# Editing a helical minibinder against a DUF116 protein

The starting design is a 67-residue minibinder that lays two helices against a largely helical surface of its target, a DUF116 domain-containing protein from a Candidatus Bathyarchaeota archaeon. Every structure and binding effect described here is a computational prediction rather than a measurement.

Target, possibly one domain of the full protein: MGVDEKQLLQLYVDTKNNASKKKFATASYSERILLLPQCLHSRDCHAELKEYGYECVECGKCGIPEITHQAKKPSYKDVFIILGGCVATKILSKGKPKACLGVSCLKELVLGSFVCEKLGVAAQGIALLRDGCVETAVNWKKVNNVLRLNLTLHK

Starting design: MKESMSKLIKKLIEIMIAIEKLLMKLDKKDKKEELKDLVKKLKKAKKFLQEILMRLFKEEFKEEEEE

Predicted complex (target, then binder):
Amino acid sequence: MGVDEKQLLQLYVDTKNNASKKKFATASYSERILLLPQCLHSRDCHAELKEYGYECVECGKCGIPEITHQAKKPSYKDVFIILGGCVATKILSKGKPKACLGVSCLKELVLGSFVCEKLGVAAQGIALLRDGCVETAVNWKKVNNVLRLNLTLHK
Amino acid sequence: MKESMSKLIKKLIEIMIAIEKLLMKLDKKDKKEELKDLVKKLKKAKKFLQEILMRLFKEEFKEEEEE
Repeated sequence: MGVDEKQLLQLYVDTKNNASKKKFATASYSERILLLPQCLHSRDCHAELKEYGYECVECGKCGIPEITHQAKKPSYKDVFIILGGCVATKILSKGKPKACLGVSCLKELVLGSFVCEKLGVAAQGIALLRDGCVETAVNWKKVNNVLRLNLTLHK
Repeated sequence: MKESMSKLIKKLIEIMIAIEKLLMKLDKKDKKEELKDLVKKLKKAKKFLQEILMRLFKEEFKEEEEE
């Protein structure tokens, strides 16, 4: 049966998410990172590019300040805003987190999952709702839900 | 190169999905010793196919650069 490439890539990402979900959810929040794509920025974003991605100025014109707050609240190790997979690979190779949640287009999610698997990083990926170089979109409710996945039993 | 690359990529992804699902099923089984070699071989095949897919995505990137 003909399944278009986008639907097939989504199925693959879903399959890989299912395979890694338990390991991701078992990692403490302080051992997780969040990777966000710069294309979520507004057209008026003045974030400055640094060594490991953009530094958000918290202007509030996109969802990044809010989701960054939601990640830092349970003490995520770090949040990065990146242009592409090369920077993601550098961050993962150098930081060696135990788990990573990434937001990007489907193709980049697939590539990022391979890097994470090589490095022993438990990955979860959420696809952008639309393509573009700026002012893209993602389901922030879904992102927040995955951020909070936790299978660690503590008293 | 779009159409033939797209067909190749689709087939590769289908195979990789099947391998992931099979590995998940084998991980749930209680038969560690009997299936250990099969799991090892499937993991090797997965890594090889991942390298191929990464290369195919890089070829798409090169086409975009040439306009």

The binder's first helix runs along the target from Asp4 to Ala19, with binder Ile13, Met16 and Ile17 gathered around target Tyr12. Its second helix sets Leu53, Met54 and Phe57 against the target patch of Val110, Leu111 and Phe114. Salt bridges link binder Glu20, Lys46 and Glu60 to target Lys16, Glu117 and Lys107, respectively.

Each design is compared with the parent sequence, the best so far, and its edits carry forward only if it ranks higher.

## The hydrophobic middle and its rim

Q: What does M16R/Q50W do to the starting design?

A: It is predicted to destabilize the complex severely. In the parent, binder Met16 rests against target Tyr12 and Phe114, while Gln50 meets Phe114 and hydrogen-bonds to target Glu117. The edited binder cannot be placed reliably. A buried charge or an oversized ring could be responsible, but the two edits cannot be separated.

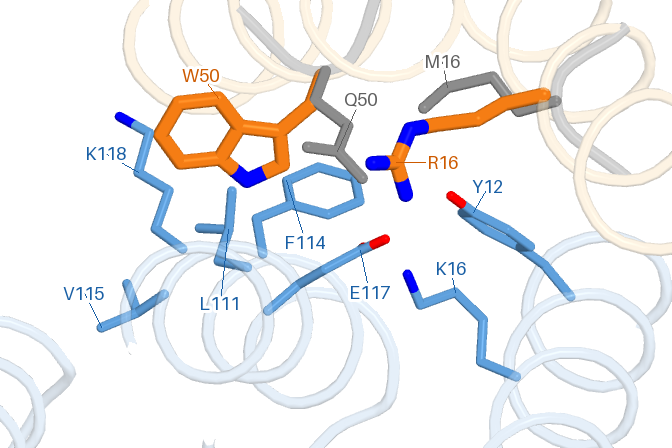
M16R/Q50W laid onto the parent's pose near target Tyr12, Phe114 and Glu117, with old side chains gray, new ones orange and target residues blue. These views use one predicted model apiece and draw its polar contacts as dashes; some don't hold up in repeat predictions, and the text doesn't count them.

Q: How does L53I fare in the second helix?

A: It ranks about level with the parent. Isoleucine touches target Phe114 as leucine does, so a hydrophobic side chain of equal size seems adequate in this background.

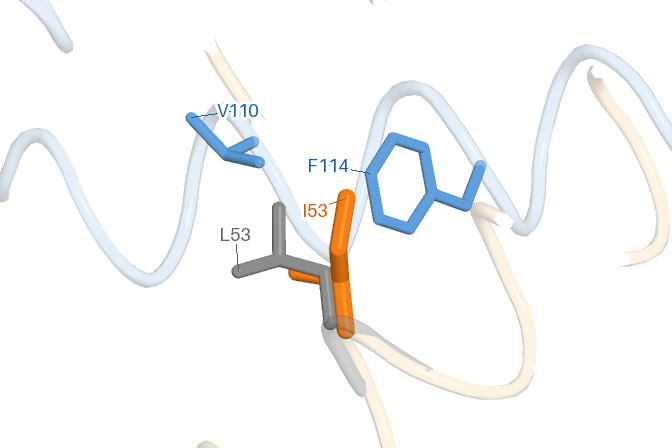
L53I beside target Val110 and Phe114.

Q: What follows from I13T in the first helix?

A: Predicted binding is essentially unchanged. The smaller, more polar threonine keeps isoleucine's contacts with target Leu8, Leu9 and Tyr12, and binder Ile9 now reaches target Glu5. The site appears to tolerate a hydroxyl group.

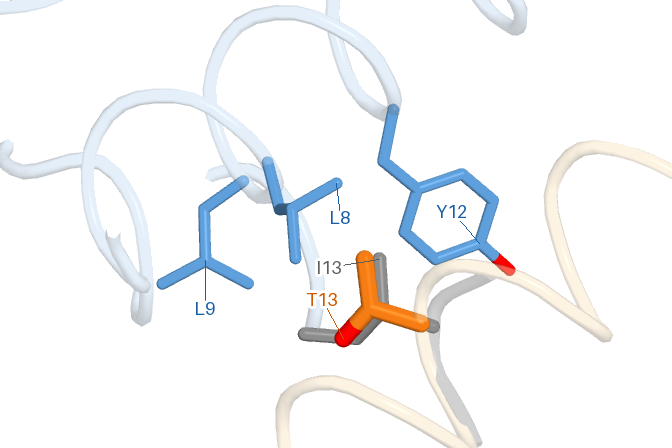
I13T among target Leu8, Leu9 and Tyr12.

Q: How does the calculation treat M24R?

A: It has no real preference. Binder Met24 lies against target Ala19, whereas arginine only grazes Asn18 and Ala19, and binder Met54 loses target Phe114. Position 24 sits at the rim, where a charge can probably stay in water.

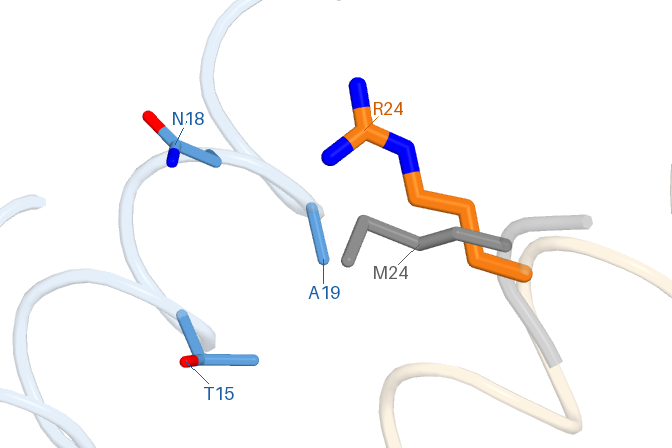
M24R near target Thr15, Asn18 and Ala19.

Q: What is the effect of I13L?

A: It is predicted to stabilize the complex and becomes the parent sequence. Leucine meets the same target residues, Leu8, Leu9 and Tyr12, while binder Ile9 gains target Glu5 and binder Phe57 gains target Leu9. Unlike isoleucine and threonine, leucine does not branch next to the backbone, which may suit the helix and let its neighbours settle closer.

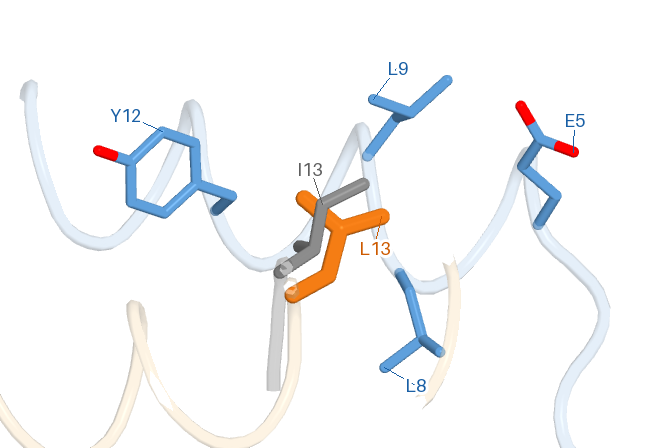
I13L with target Glu5, Leu8, Leu9 and Tyr12.

Q: With Leu13 in place, how does L53W rank?

A: Lower than the parent. Tryptophan reaches past target Phe114 to Leu9, Val110 and Leu111. However, binder Ser6 loses its hydrogen bond to target Glu5, Ile9 leaves Glu5 too, and binder Phe57 leaves target Leu9. The large ring probably makes its contacts by displacing its neighbours.

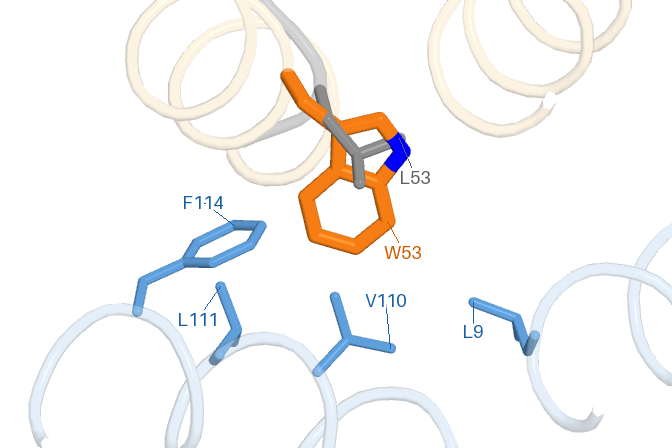
L53W among target Leu9, Val110, Leu111 and Phe114.

## From Asp4 across to Phe114

Q: What happens with K10T/L13Y?

A: This design is predicted to bind far worse, and no trustworthy model of the complex emerges. In the parent, binder Lys10 stretches over target Asp4, Glu5 and Leu8, with Leu13 alongside. Shortening one side chain while enlarging the other may upset that fit, though neither edit is isolated.

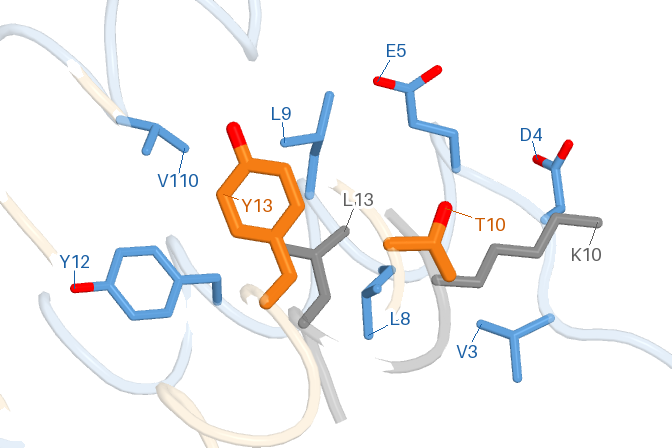
K10T/L13Y near target Asp4, Glu5, Leu8, Leu9 and Tyr12.

Q: And L13Y/E60Q?

A: It ranks about the same as the parent. Tyr13 keeps target Leu8 and Leu9, leaves Tyr12 and hydrogen-bonds to Glu5, which binder Ser6 and Ile9 release. Gln60 trades the salt bridge with target Lys107 for a hydrogen bond and removes a negative charge near Glu5. Binder Lys10 gains a salt bridge to target Asp4, and binder Phe61 reaches Lys107.

Tyrosine can therefore fit at position 13. That casts suspicion on K10T in the previous design, although E60Q could be compensating here.

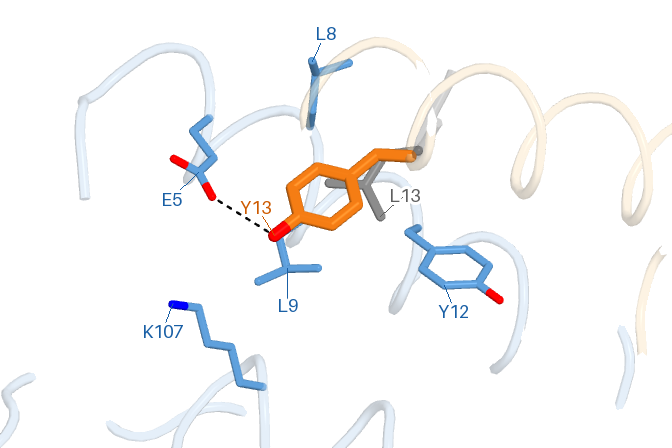
L13Y with target Glu5, Leu8, Leu9, Tyr12 and Lys107.

Q: Where does M16L/Q50E stand?

A: Roughly even with the parent. Leu16 keeps target Tyr12 but misses Phe114. Glu50 still touches Phe114 and forms a salt bridge with target Lys16, but it brings a like charge near Glu117, where glutamine made a hydrogen bond. The gains and losses may cancel.

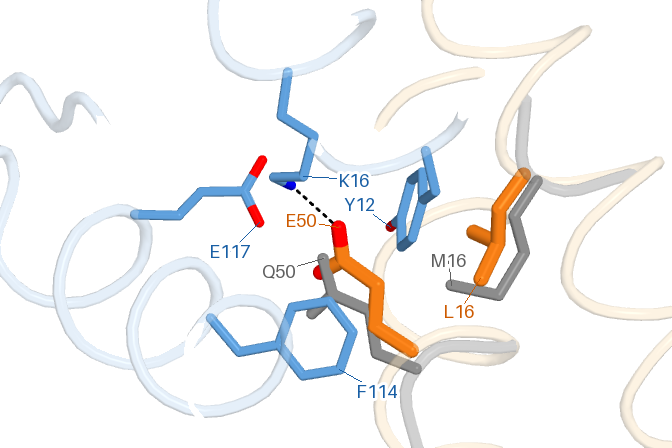
M16L/Q50E with target Tyr12, Lys16, Phe114 and Glu117.

Q: What does L53I do now that the parent carries Leu13?

A: This time it is disfavored by the calculation. Ile53 still touches target Phe114, but binder Met16 loses Phe114, Ile9 loses target Glu5 and Lys10 loses target Asp4. The fit around Leu13 may be more sensitive to side-chain shape, so a neutral edit need not stay neutral in a new background.

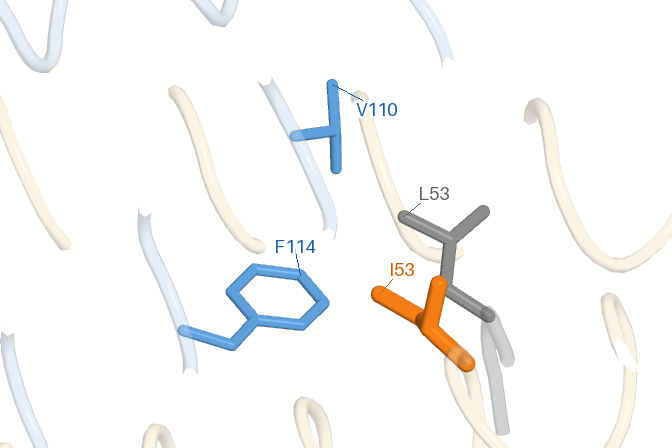
L53I in the Leu13 parent, beside target Val110 and Phe114.

Q: How does K21R compare?

A: Predicted binding hardly moves. Binder Lys21 only brushes target Thr15, and arginine brushes both Thr15 and Leu11. The charge is retained, and such glancing contacts probably contribute little.

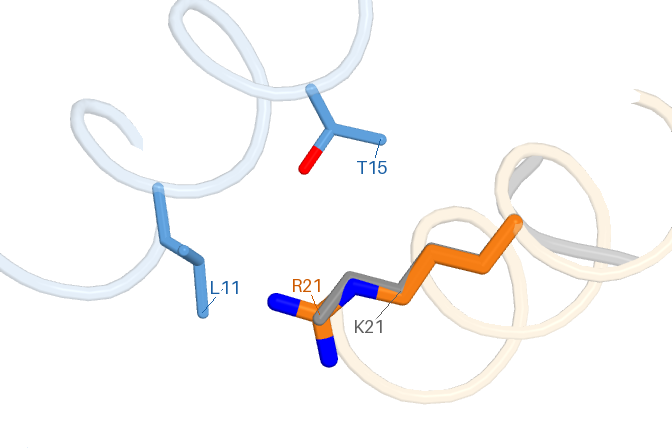
K21R near target Leu11 and Thr15.

Q: What comes of I9D/I17V?

A: The pair is predicted to destabilize the complex. Val17 keeps target Leu11 and Tyr12, but Asp9 gives up isoleucine's contact with target Glu5. Binder Met5 moves against Glu5, binder Glu3 brings a like charge near it, and the Ser6 hydrogen bond disappears. Binder Lys10 and Met16 also lose target Asp4 and Phe114, respectively. An acid near Glu5 is a plausible cause, but the smaller valine may contribute.

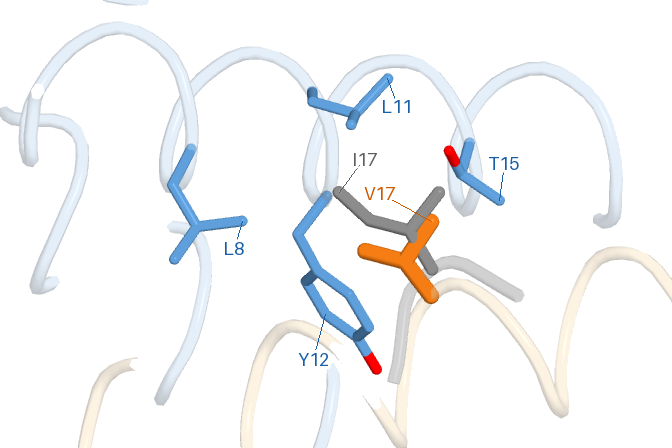
I17V with target Leu8, Leu11, Tyr12 and Thr15.

Q: How is K10F/Q50M ranked?

A: Below the parent. Phe10 covers target Glu5, Leu8 and Leu9 but leaves Asp4. Met50 touches target Phe114, Glu117 and Lys118 without glutamine's hydrogen bond. Binder Ile17 gains target Leu8, while Ile9 loses Glu5 and Met16 loses Phe114. Both edits put nonpolar groups beside target acids, which could be costly, but their shares are unknown.

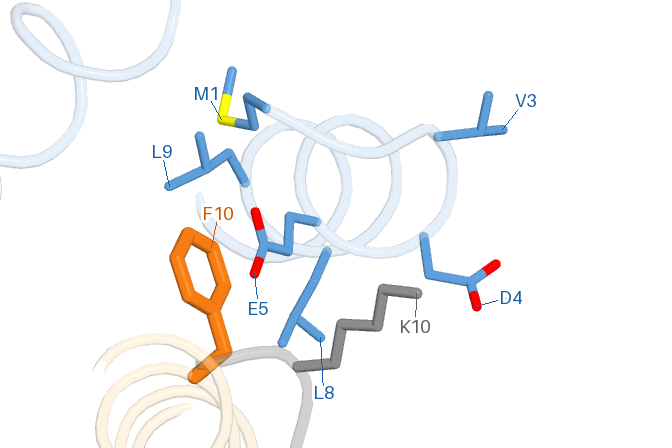
K10F near target Asp4, Glu5, Leu8 and Leu9.

## The polar edges near Glu5 and Lys16

Q: What does the calculation make of K21V/M24Q?

A: It neither favors nor disfavors the pair. Val21 skims target Thr15 as lysine did. Gln24 keeps methionine's contact with target Ala19 and adds a hydrogen bond to the Thr15 backbone. At this exposed rim, that bond may merely replace one to water.

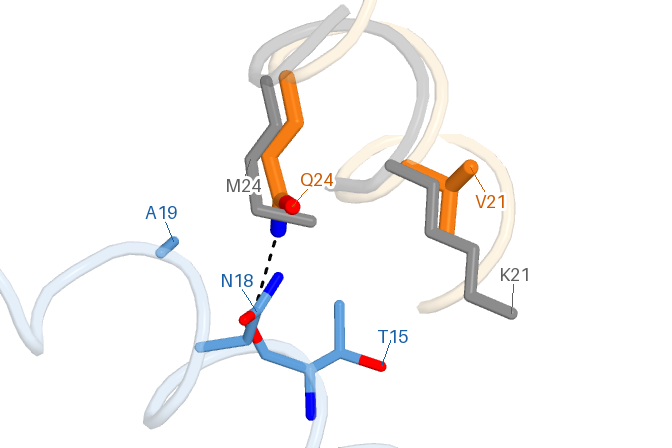
K21V/M24Q near target Thr15, Asn18 and Ala19.

Q: What is predicted for I9K?

A: Worse binding. Lysine replaces isoleucine's contact with a salt bridge to target Glu5, but it also approaches the like-charged target Lys107. Binder Phe57 loses Lys107, Met16 loses target Phe114 and Ser6 loses its hydrogen bond, while binder Phe61 gains target Leu111. With oppositely charged target residues nearby, position 9 may be awkward for a charge of either sign.

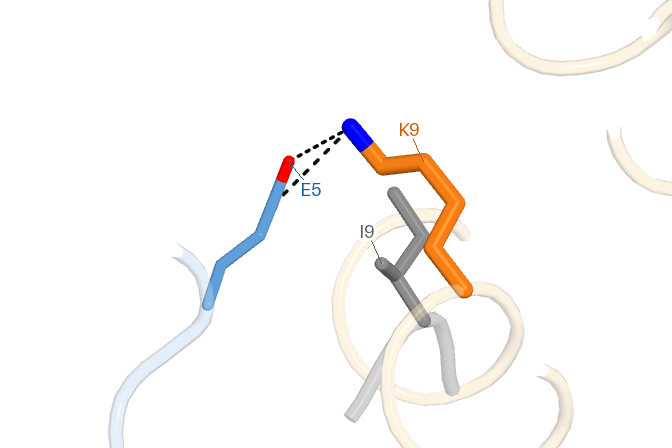
I9K beside target Glu5.

Q: How does E20L affect the complex?

A: It is predicted to destabilize it greatly. Leucine still lies against target Thr15 and Lys16, but the salt bridge to Lys16 is gone. Farther away, binder Ser6 loses its bond to target Glu5, and binder Phe57 loses target Leu9. The salt bridge appears to be an anchor, worth much more than relief from the like charge of target Glu117.

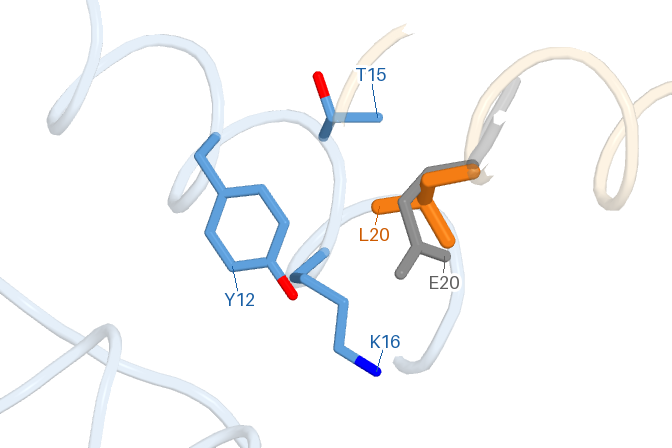
E20L with target Tyr12, Thr15 and Lys16.

Q: What about I9T?

A: It ranks close to the parent. Threonine makes no lasting target contact in place of isoleucine's with Glu5. Binder Glu3 hydrogen-bonds to the Glu5 backbone, despite the negative charges of target Asp4 and Glu5. The Ser6 hydrogen bond is lost, and binder Lys10 and Leu13 lose target Asp4 and Leu9, respectively. Position 9's own contact thus seems dispensable, which suggests that charge was the difficulty with lysine and perhaps aspartate.

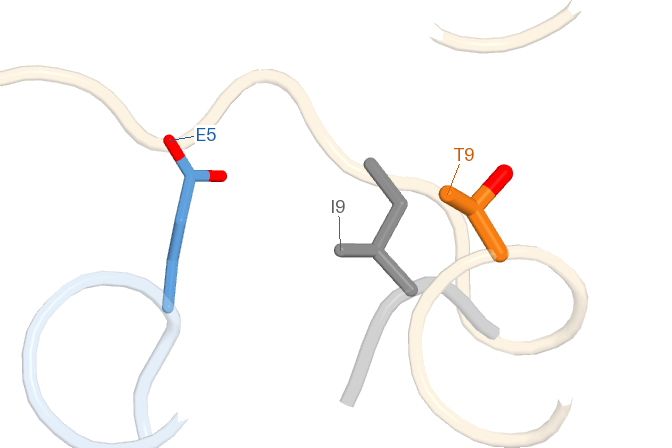
I9T beside target Glu5.

Q: How does E14M/K46F fare?

A: The calculation disfavors it. Met14 touches target Leu8 just as glutamate does. Phe46 reaches target Tyr12 and removes a like charge near target Lys16, but sacrifices the salt bridge to Glu117. That loss is the likelier cause, although neither edit is tested alone.

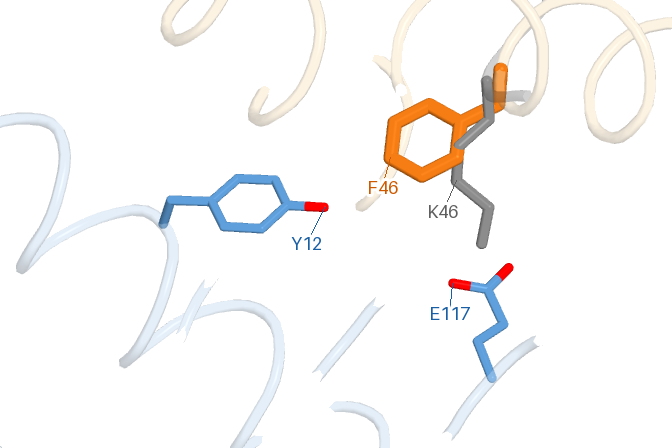
K46F near target Tyr12 and Glu117.

Q: What is the outcome of E3Y/F61R?

A: It is predicted to bind better and becomes the parent sequence. Neither position holds a steady contact with the target before or after editing, so contacts do not explain the gain. The binder becomes more positive overall, which might suit target Asp4 and Glu5, but this is speculation and neither edit can be credited alone.

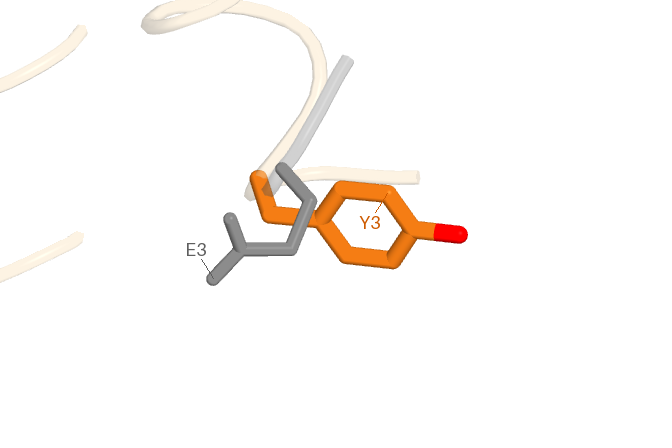
E3Y, with no target residue close enough to be drawn.

## The whole interface

The best design overall carries E3Y/I13L/F61R and ranks higher than the starting design, with a confidently modelled interface.

Final design: MKYSMSKLIKKLLEIMIAIEKLLMKLDKKDKKEELKDLVKKLKKAKKFLQEILMRLFKEERKEEEEE

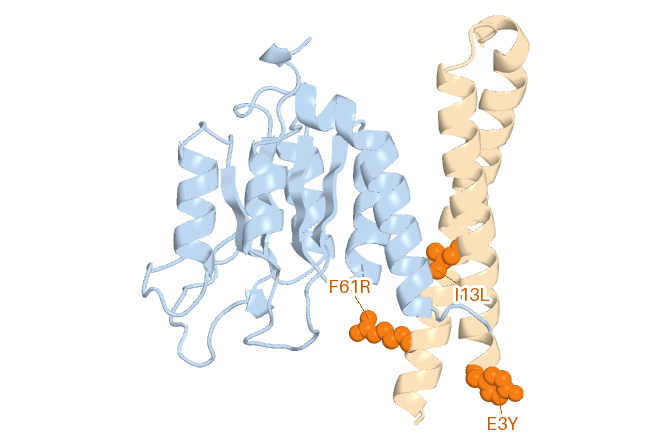
The final complex, with the target pale blue, the binder pale orange and side chains that differ from the start as orange spheres.

The predictions favor a hydrophobic middle of well-fitted side chains. Binder Leu13, Met16 and Ile17 surround target Tyr12, while Leu53, Met54 and Phe57 cover the Val110, Leu111 and Phe114 patch. Leucine is preferred to isoleucine at position 13 and, with Leu13 present, to both isoleucine and tryptophan at position 53.

Around that middle, the predictions favor charged or polar partners for the target's charges. The clearest case is binder Glu20 against target Lys16. Evidence from paired edits also supports keeping binder Lys46 and a polar residue at position 50 near target Glu117, and binder Lys10 beside target Asp4 and Glu5. Position 9 does best uncharged, while rim positions 21 and 24 accept varied side chains.

The calculation argues against replacing Glu20 with a nonpolar residue, crowding position 53, putting a charge at position 9, and the combinations M16R/Q50W and K10T/L13Y. On this surface, a new contact is no assurance of better predicted binding, especially when neighbouring residues lose theirs.